# Fitting a helical minibinder to a GntR-type helix-turn-helix protein

A surface that mixes arginines and lysines with small polar groups and exposed hydrophobic side chains poses an awkward problem: a binder must cover the greasy parts while compensating the polar ones for the water they lose. Here that surface belongs to a bacterial HTH gntR-type domain-containing protein.

Target sequence: MIIELDMSSDIPIYVQLRNQIVKGIGKGELKADEKLPTVRQLAADAGVNTMTVSKAYQILKNEGFIRTDRRLGAFVADNIDMNKDFCEKLEAELELLSAEACITGMDKETFLNMCS

Starting 75-residue minibinder: SGDVREARALMKRIMYLAIKGDAMTPAERRELRRAIREVKRVFRRMSQEEIEDLASEFGLEGPQEMIEILDEYAQ

The two are predicted to dock like this:
């Protein structure tokens, strides 16, 4: 797993890690039930402290994107559902982004191509 | 369990301080070392299963990884 972090960003590193893992799951690069690196392994690979990775994993677990096993560690969740609450949140965020795109003069095809 | 609640609170404080890294003040570094010593004492009063659950709650592979990480921060 390749992790790209922006150390100059105002976005906390643990949020950046969380976002990268979510994107990896969404793109199919991280598959259901796939074993994630240990906190120590990922911290070493990404060049960040272990508690930053622990925080990212805690957030991902609370959001339902990963699961933890007492003995085997962290895994990509195997039943991430698109429930009504998620769909409503997604629709609201896309509505705002599409409005901003329209204000800048972006055509609909260009916006849709960015979503692919 | 009161021990589990105490350990959880200490781990949350440890995480908050440790995430700061080099930005920790000397007072915060002393607090971090003290919190680590205290949580390890609380662990002695907890069952193995309780410690395993706590490690899992913090996204850690298990008690061994949790202890090793805490020891690194206590140095």
């Amino acid at each position: 797993m390749i992790i790209e972090l922006d150390m100059s960003s105002d976005i906390p590193i643990y949020v950046q890690l969380r976002n990268q893992i979510v994107k990896g799951i969404g793109k199919g690069e991280l598959k259901a039930d796939e074993k994630l690196p240990t906190v120590r392994q990922l911290a070493a690979d990404a060049g960040v402290n272990t508690m930053t990775v622990s925080k990212a994993y805690q957030i991902l677990k609370n959001e339902g994107f990963i699961r933890t096993d007492r003995r085997l560690g962290a895994f990509v969740a195997d039943n991430i559902d698109m429930n009504k609450d998620f769909c409503e949140k997604l629709e609201a965020e896309l509505e705002l982004l599409s409005a901003e795109a329209c204000i800048t003069g972006m055509d609909k095809e260009t916006f849709l191509n960015m979503c692919s | 369990s009161g021990d589990v609640r105490e350990a959880r609170a200490l781990m949350k404080r440890i995480m908050y301080l440790a995430i700061k890294g080099d930005a920790m003040t000397p007072a915060e570094r002393r607090e971090l070392r003290r919190a680590i010593r205290e949580v390890k004492r609380v662990f002695r009063r907890m069952s193995q299963e309780e410690i395993e659950d706590l490690a899992s709650e913090f996204g850690l592979e298990g008690p061994q990884e949790m202890i090793e990480i805490l020891d690194e921060y206590a140095q």

All structures and binding outcomes here come from computational prediction, not measurement.

Initially, the binder's first helix lies against target M51 and K55, its third reaches target T68 and R70, and its fourth faces target R40 and T50. Each variant is compared with the working design, the best so far.

## L60Y and E65H

Together, L60Y and E65H are predicted to impair binding severely. Binder loop residue L60 originally touches target V39, while E65 in helix 4 hydrogen-bonds to the target's R40 backbone. The variant cannot be placed reliably, so neither substitution can be singled out.

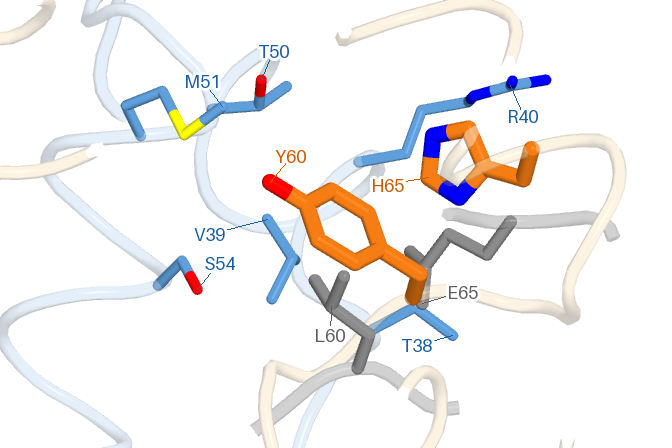
L60Y and E65H near target V39 and R40, with old side chains gray, new ones orange and target residues blue. Only one of the repeated predictions is pictured each time, with dashes for its possible hydrogen bonds; the text follows the consensus of the predictions, so the two can differ.

## E61H

E61H is predicted to be neutral. This loop position keeps its contact with target T38 and adds target L72 and G73, including a hydrogen bond to the L72 backbone. The extra contacts bring no evident advantage, and glutamate stays.

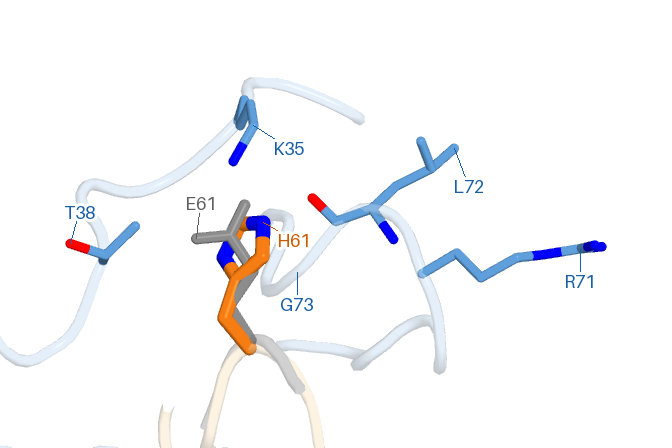
E61H beside target T38, L72 and G73.

## M15L and E57D

With M15L and E57D, computed binding goes down. In helix 1, methionine spans target M51, S54 and K55, whereas the shorter, branched leucine retains only K55. That loss may outweigh the new salt bridge from binder D57, in helix 3, to target K61.

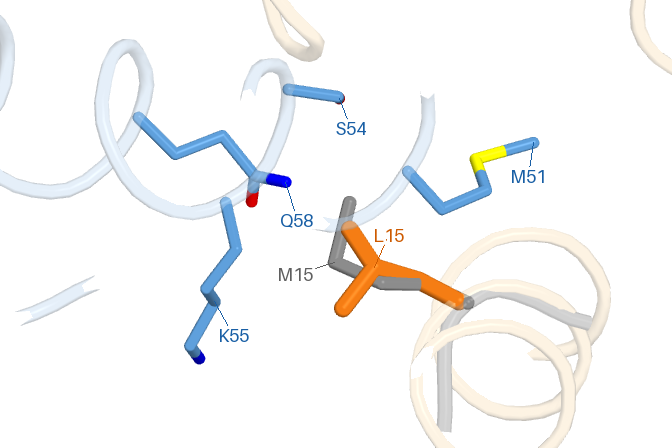
M15L with target M51, S54 and K55.

## S56A

S56A leaves computed binding about level and is not kept. Serine in helix 3 hydrogen-bonds to target T68. Alanine bonds to it through the backbone and touches target R70, suggesting that the hydroxyl is dispensable.

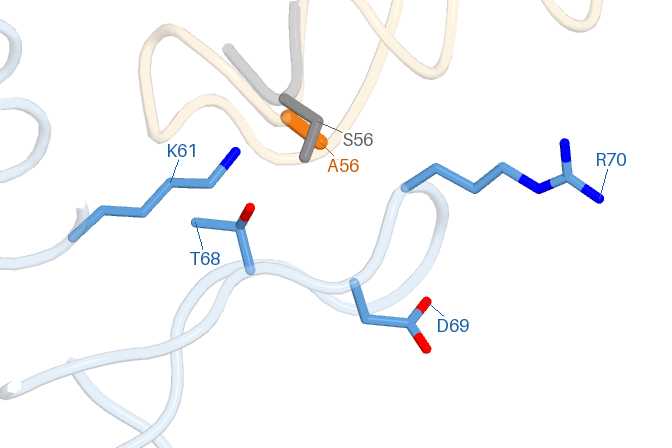
S56A near target T68 and R70.

## M15Q

The modelled interface improves with M15Q. Glutamine preserves packing against target M51 and K55 while hydrogen-bonding to target S54 and Q58. Similar reach with an amide tip plausibly suits this partly polar patch. M15Q enters the working design.

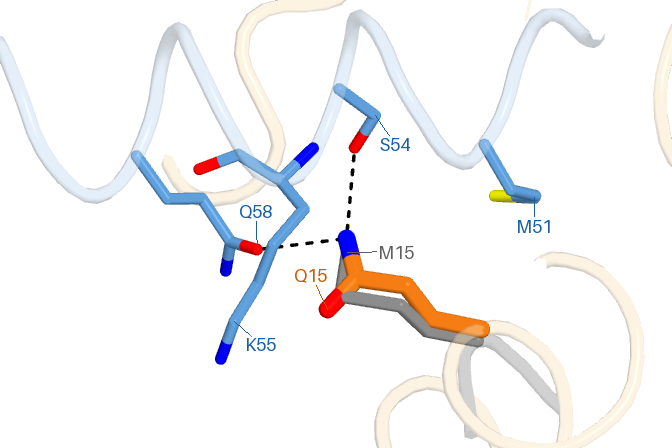
M15Q among target M51, S54, K55 and Q58.

## Q15Y

The Q15Y variant is predicted to bind far worse. It gives up the amide that bonds to target S54 and Q58, and no dependable binding arrangement emerges. The rigid ring may be too bulky here.

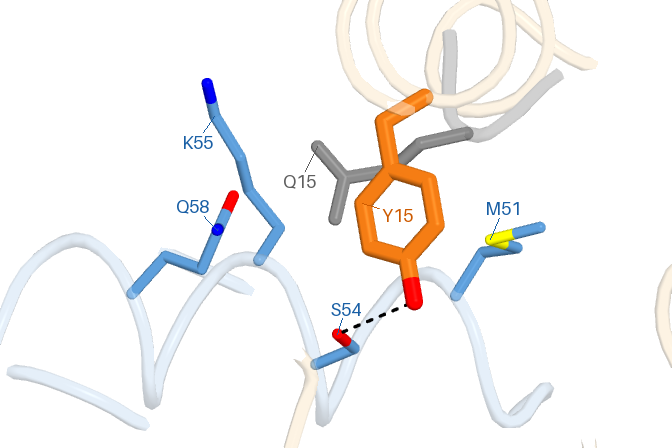
Q15Y with target M51, S54, K55 and Q58.

## S56H

S56H is predicted to be deleterious. Serine's hydrogen bonding to target T68 gives way to backbone-mediated bonds with target K61 and R70, plus packing against R70. In this setting the exchange appears unfavorable.

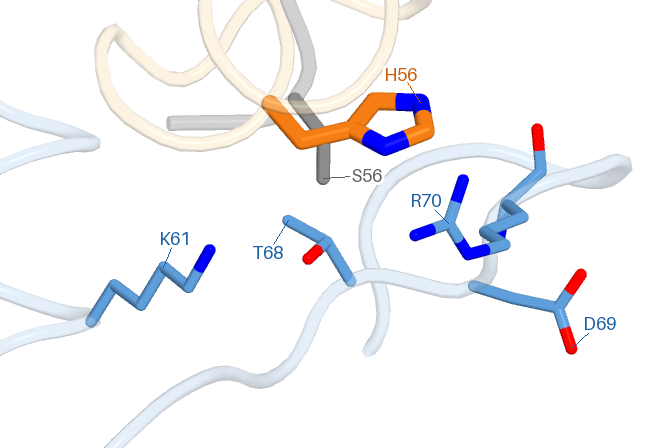
S56H near target K61, T68 and R70.

## S56K and E61D

The modelled interface deteriorates with S56K and E61D. Binder K56 trades target T68 for a backbone bond to target K61. The shorter binder D61 loses a salt bridge to target K35 and only grazes target T38, while binder Q15 loses its bond to target Q58. Either substitution could be responsible.

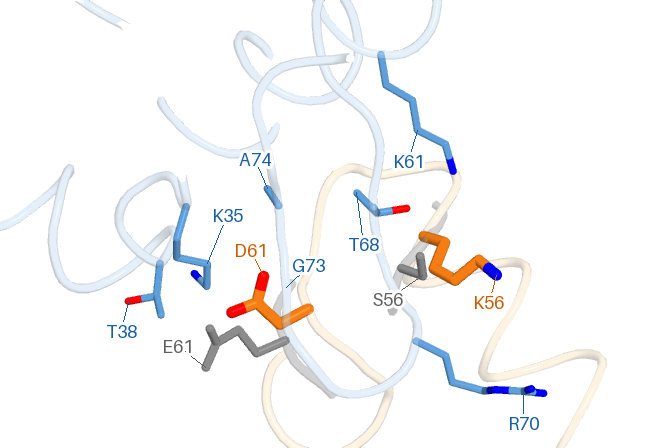
S56K and E61D with target K35, T38, K61 and T68.

## Q15L and E65D

Computed binding goes down sharply with Q15L and E65D. Leucine again touches only target K55, and its side chain cannot hydrogen-bond. Binder D65 gains a salt bridge to target R40 as binder E68 loses its own. Leucine is a plausible culprit, though this pair does not isolate it.

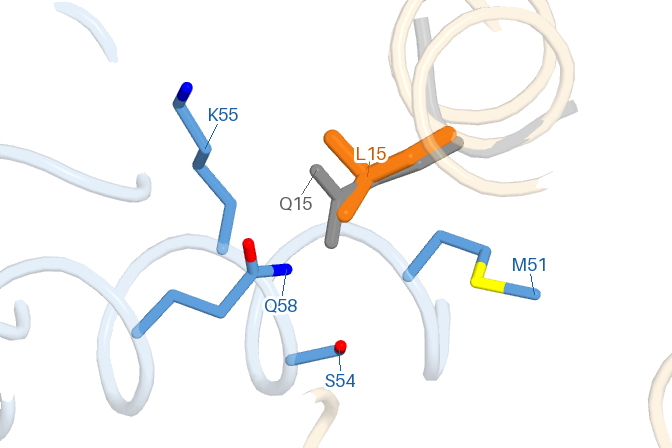
Q15L facing target M51, S54, K55 and Q58.

## E68D

E68D makes little predicted difference and is not adopted. Either acid forms a salt bridge from helix 4 to target R40, whose long, flexible side chain may accommodate the change in reach.

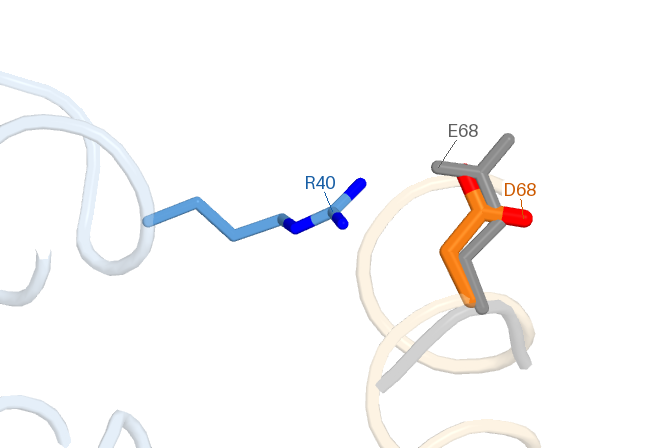
E68D beside target R40.

## E65D and Y73L

Combining E65D with Y73L is predicted to improve binding, and both helix 4 substitutions are carried forward. Binder D65 turns a packing contact with target R40 into a salt bridge. Binder L73 merely brushes target M51, giving up tyrosine's hydrogen bonds to target N49, T50 and M51.

Elsewhere, binder L60 gains target M51 and the binder's E57 backbone bonds to target Q58, while binder I19 and S56 lose target M51 and T68, respectively. The salt bridge may help, but these mixed changes do not clearly explain the gain.

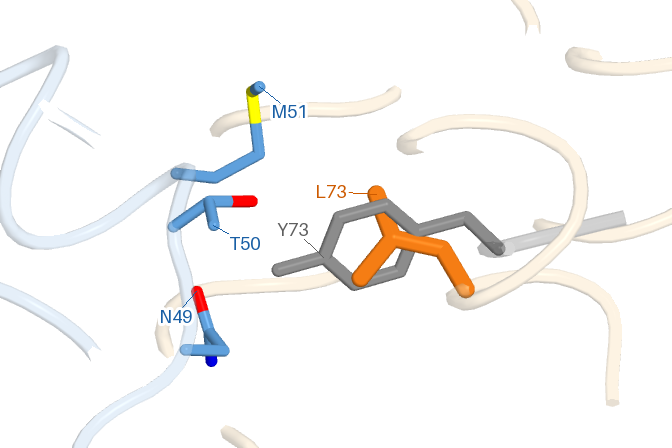
Y73L near target N49, T50 and M51.

## I69K

I69K is predicted to impair binding. Isoleucine in helix 4 rests against target R40 and T50. Lysine keeps the T50 contact but brings positive charge close to R40, making repulsion a likely cause. Binder L60 also loses target V39 and M51.

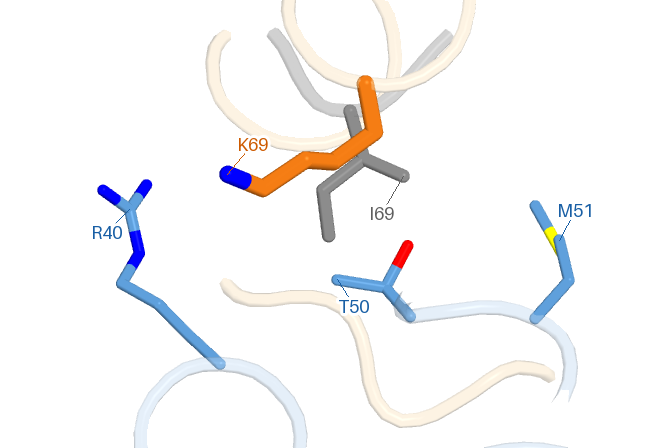
I69K beside target R40 and T50.

## G59I

Computed binding goes up with G59I, which joins the working design. The loop glycine scarcely reaches target V39, whereas isoleucine nestles against target V39, Y57, Q58 and T68, probably burying surface that glycine leaves uncovered. Binder E61 also gains a hydrogen bond to target T38, although binder F58 stops packing against target Q58.

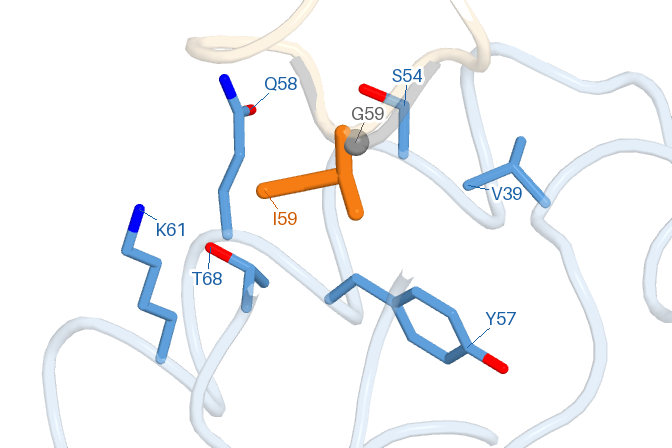
G59I among target V39, Y57, Q58 and T68.

## S56H revisited

This time S56H is predicted to be neutral, and serine stays. Histidine hydrogen-bonds to target T68 and contacts target R70, while binder E61 loses its bond to target T38. Serine has already let go of T68 in this working design, which may explain why replacing it no longer carries a cost.

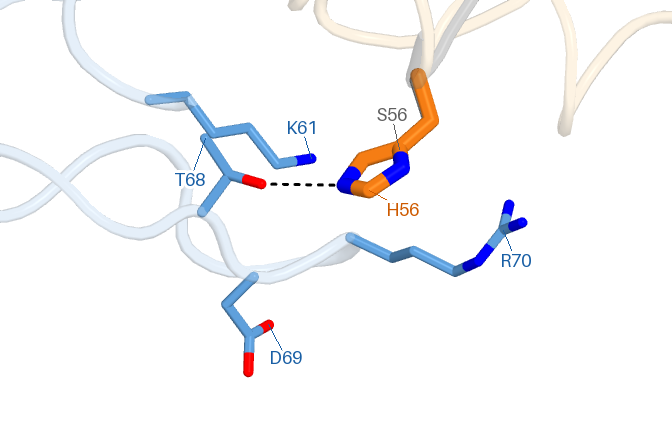
S56H with target T68 and R70.

## E57S

The modelled interface holds steady with E57S, which is not retained. Both residues hydrogen-bond to target Q58 through their own backbone, an interaction that needs no particular side chain.

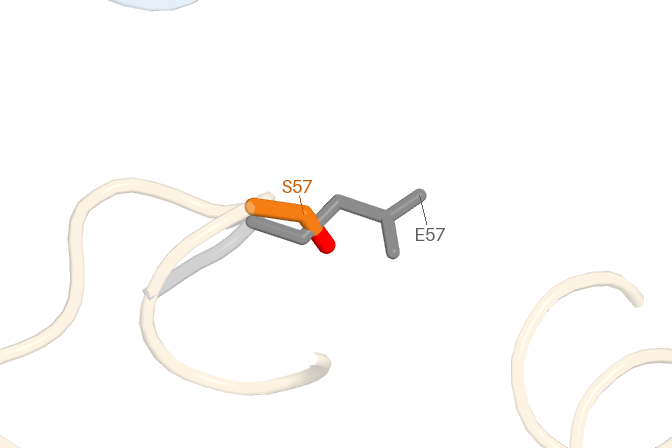
The binder's E57S substitution in close-up.

## F58V and E72D

F58V with E72D is predicted to be strongly deleterious. In helix 3, the backbone bond from position 58 shifts from target S54 to Q58, and neighboring binder I59 loses target V39 and Y57. In helix 4, the shortened acid loses its salt bridge to target R40. Disturbed loop packing and insufficient reach could both contribute.

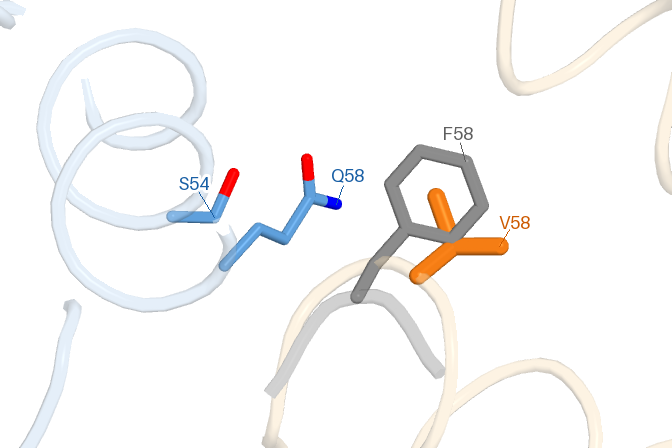
F58V near target S54 and Q58.

## R8K and E49D

Computed binding hardly moves with R8K and E49D, so neither is kept. Position 8 in helix 1 makes no lasting target contact either way. Binder D49 in helix 3 gains a salt bridge and backbone bond to target R70, perhaps offset by losses elsewhere, including the bridge from binder E68 to target R40.

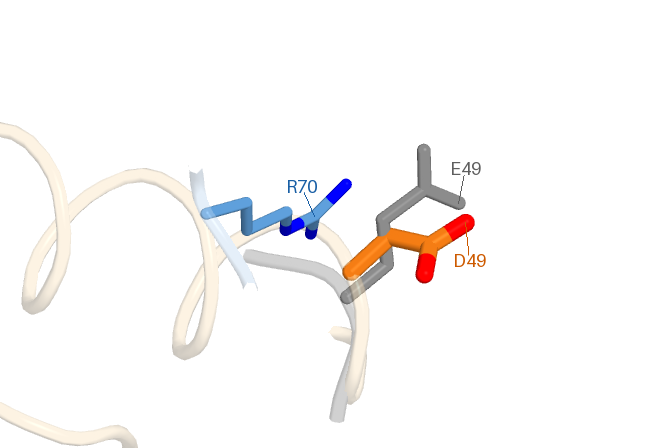
E49D beside target R70.

## The resulting design

The best design overall carries M15Q, G59I, E65D and Y73L. It is predicted to bind far better than the start, with a confidently modelled interface.

Final sequence: SGDVREARALMKRIQYLAIKGDAMTPAERRELRRAIREVKRVFRRMSQEEIEDLASEFILEGPQDMIEILDELAQ

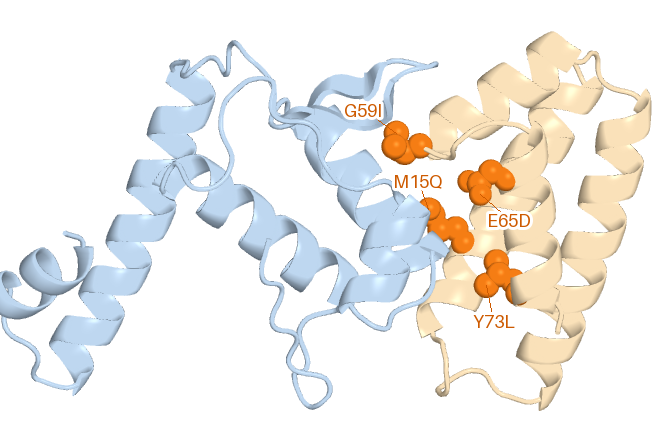
The final complex, with the target pale blue, the binder pale orange and substituted side chains as orange spheres.

## What this target wants

The predictions favor glutamine at binder position 15, where it combines packing against target M51 and K55 with hydrogen bonds to target S54 and Q58. In the binder loop they favor hydrophobic I59 against target V39 and Y57, with binder L60 alongside covering target V39 and M51.

The favored design also meets arginines with acids: binder D65, E68 and E72 surround target R40, while binder E52 and D53 pair with target R70. Either acid serves at binder position 68, and the benefit of D65 appears only together with L73.

The predictions argue against lysine at binder position 69 and tyrosine at 15, and less directly against leucine at 15. They also disfavor the pairs L60Y with E65H, F58V with E72D, and S56K with E61D. Additional contacts alone are a poor guide, since a local gain can come with losses elsewhere in the modelled interface.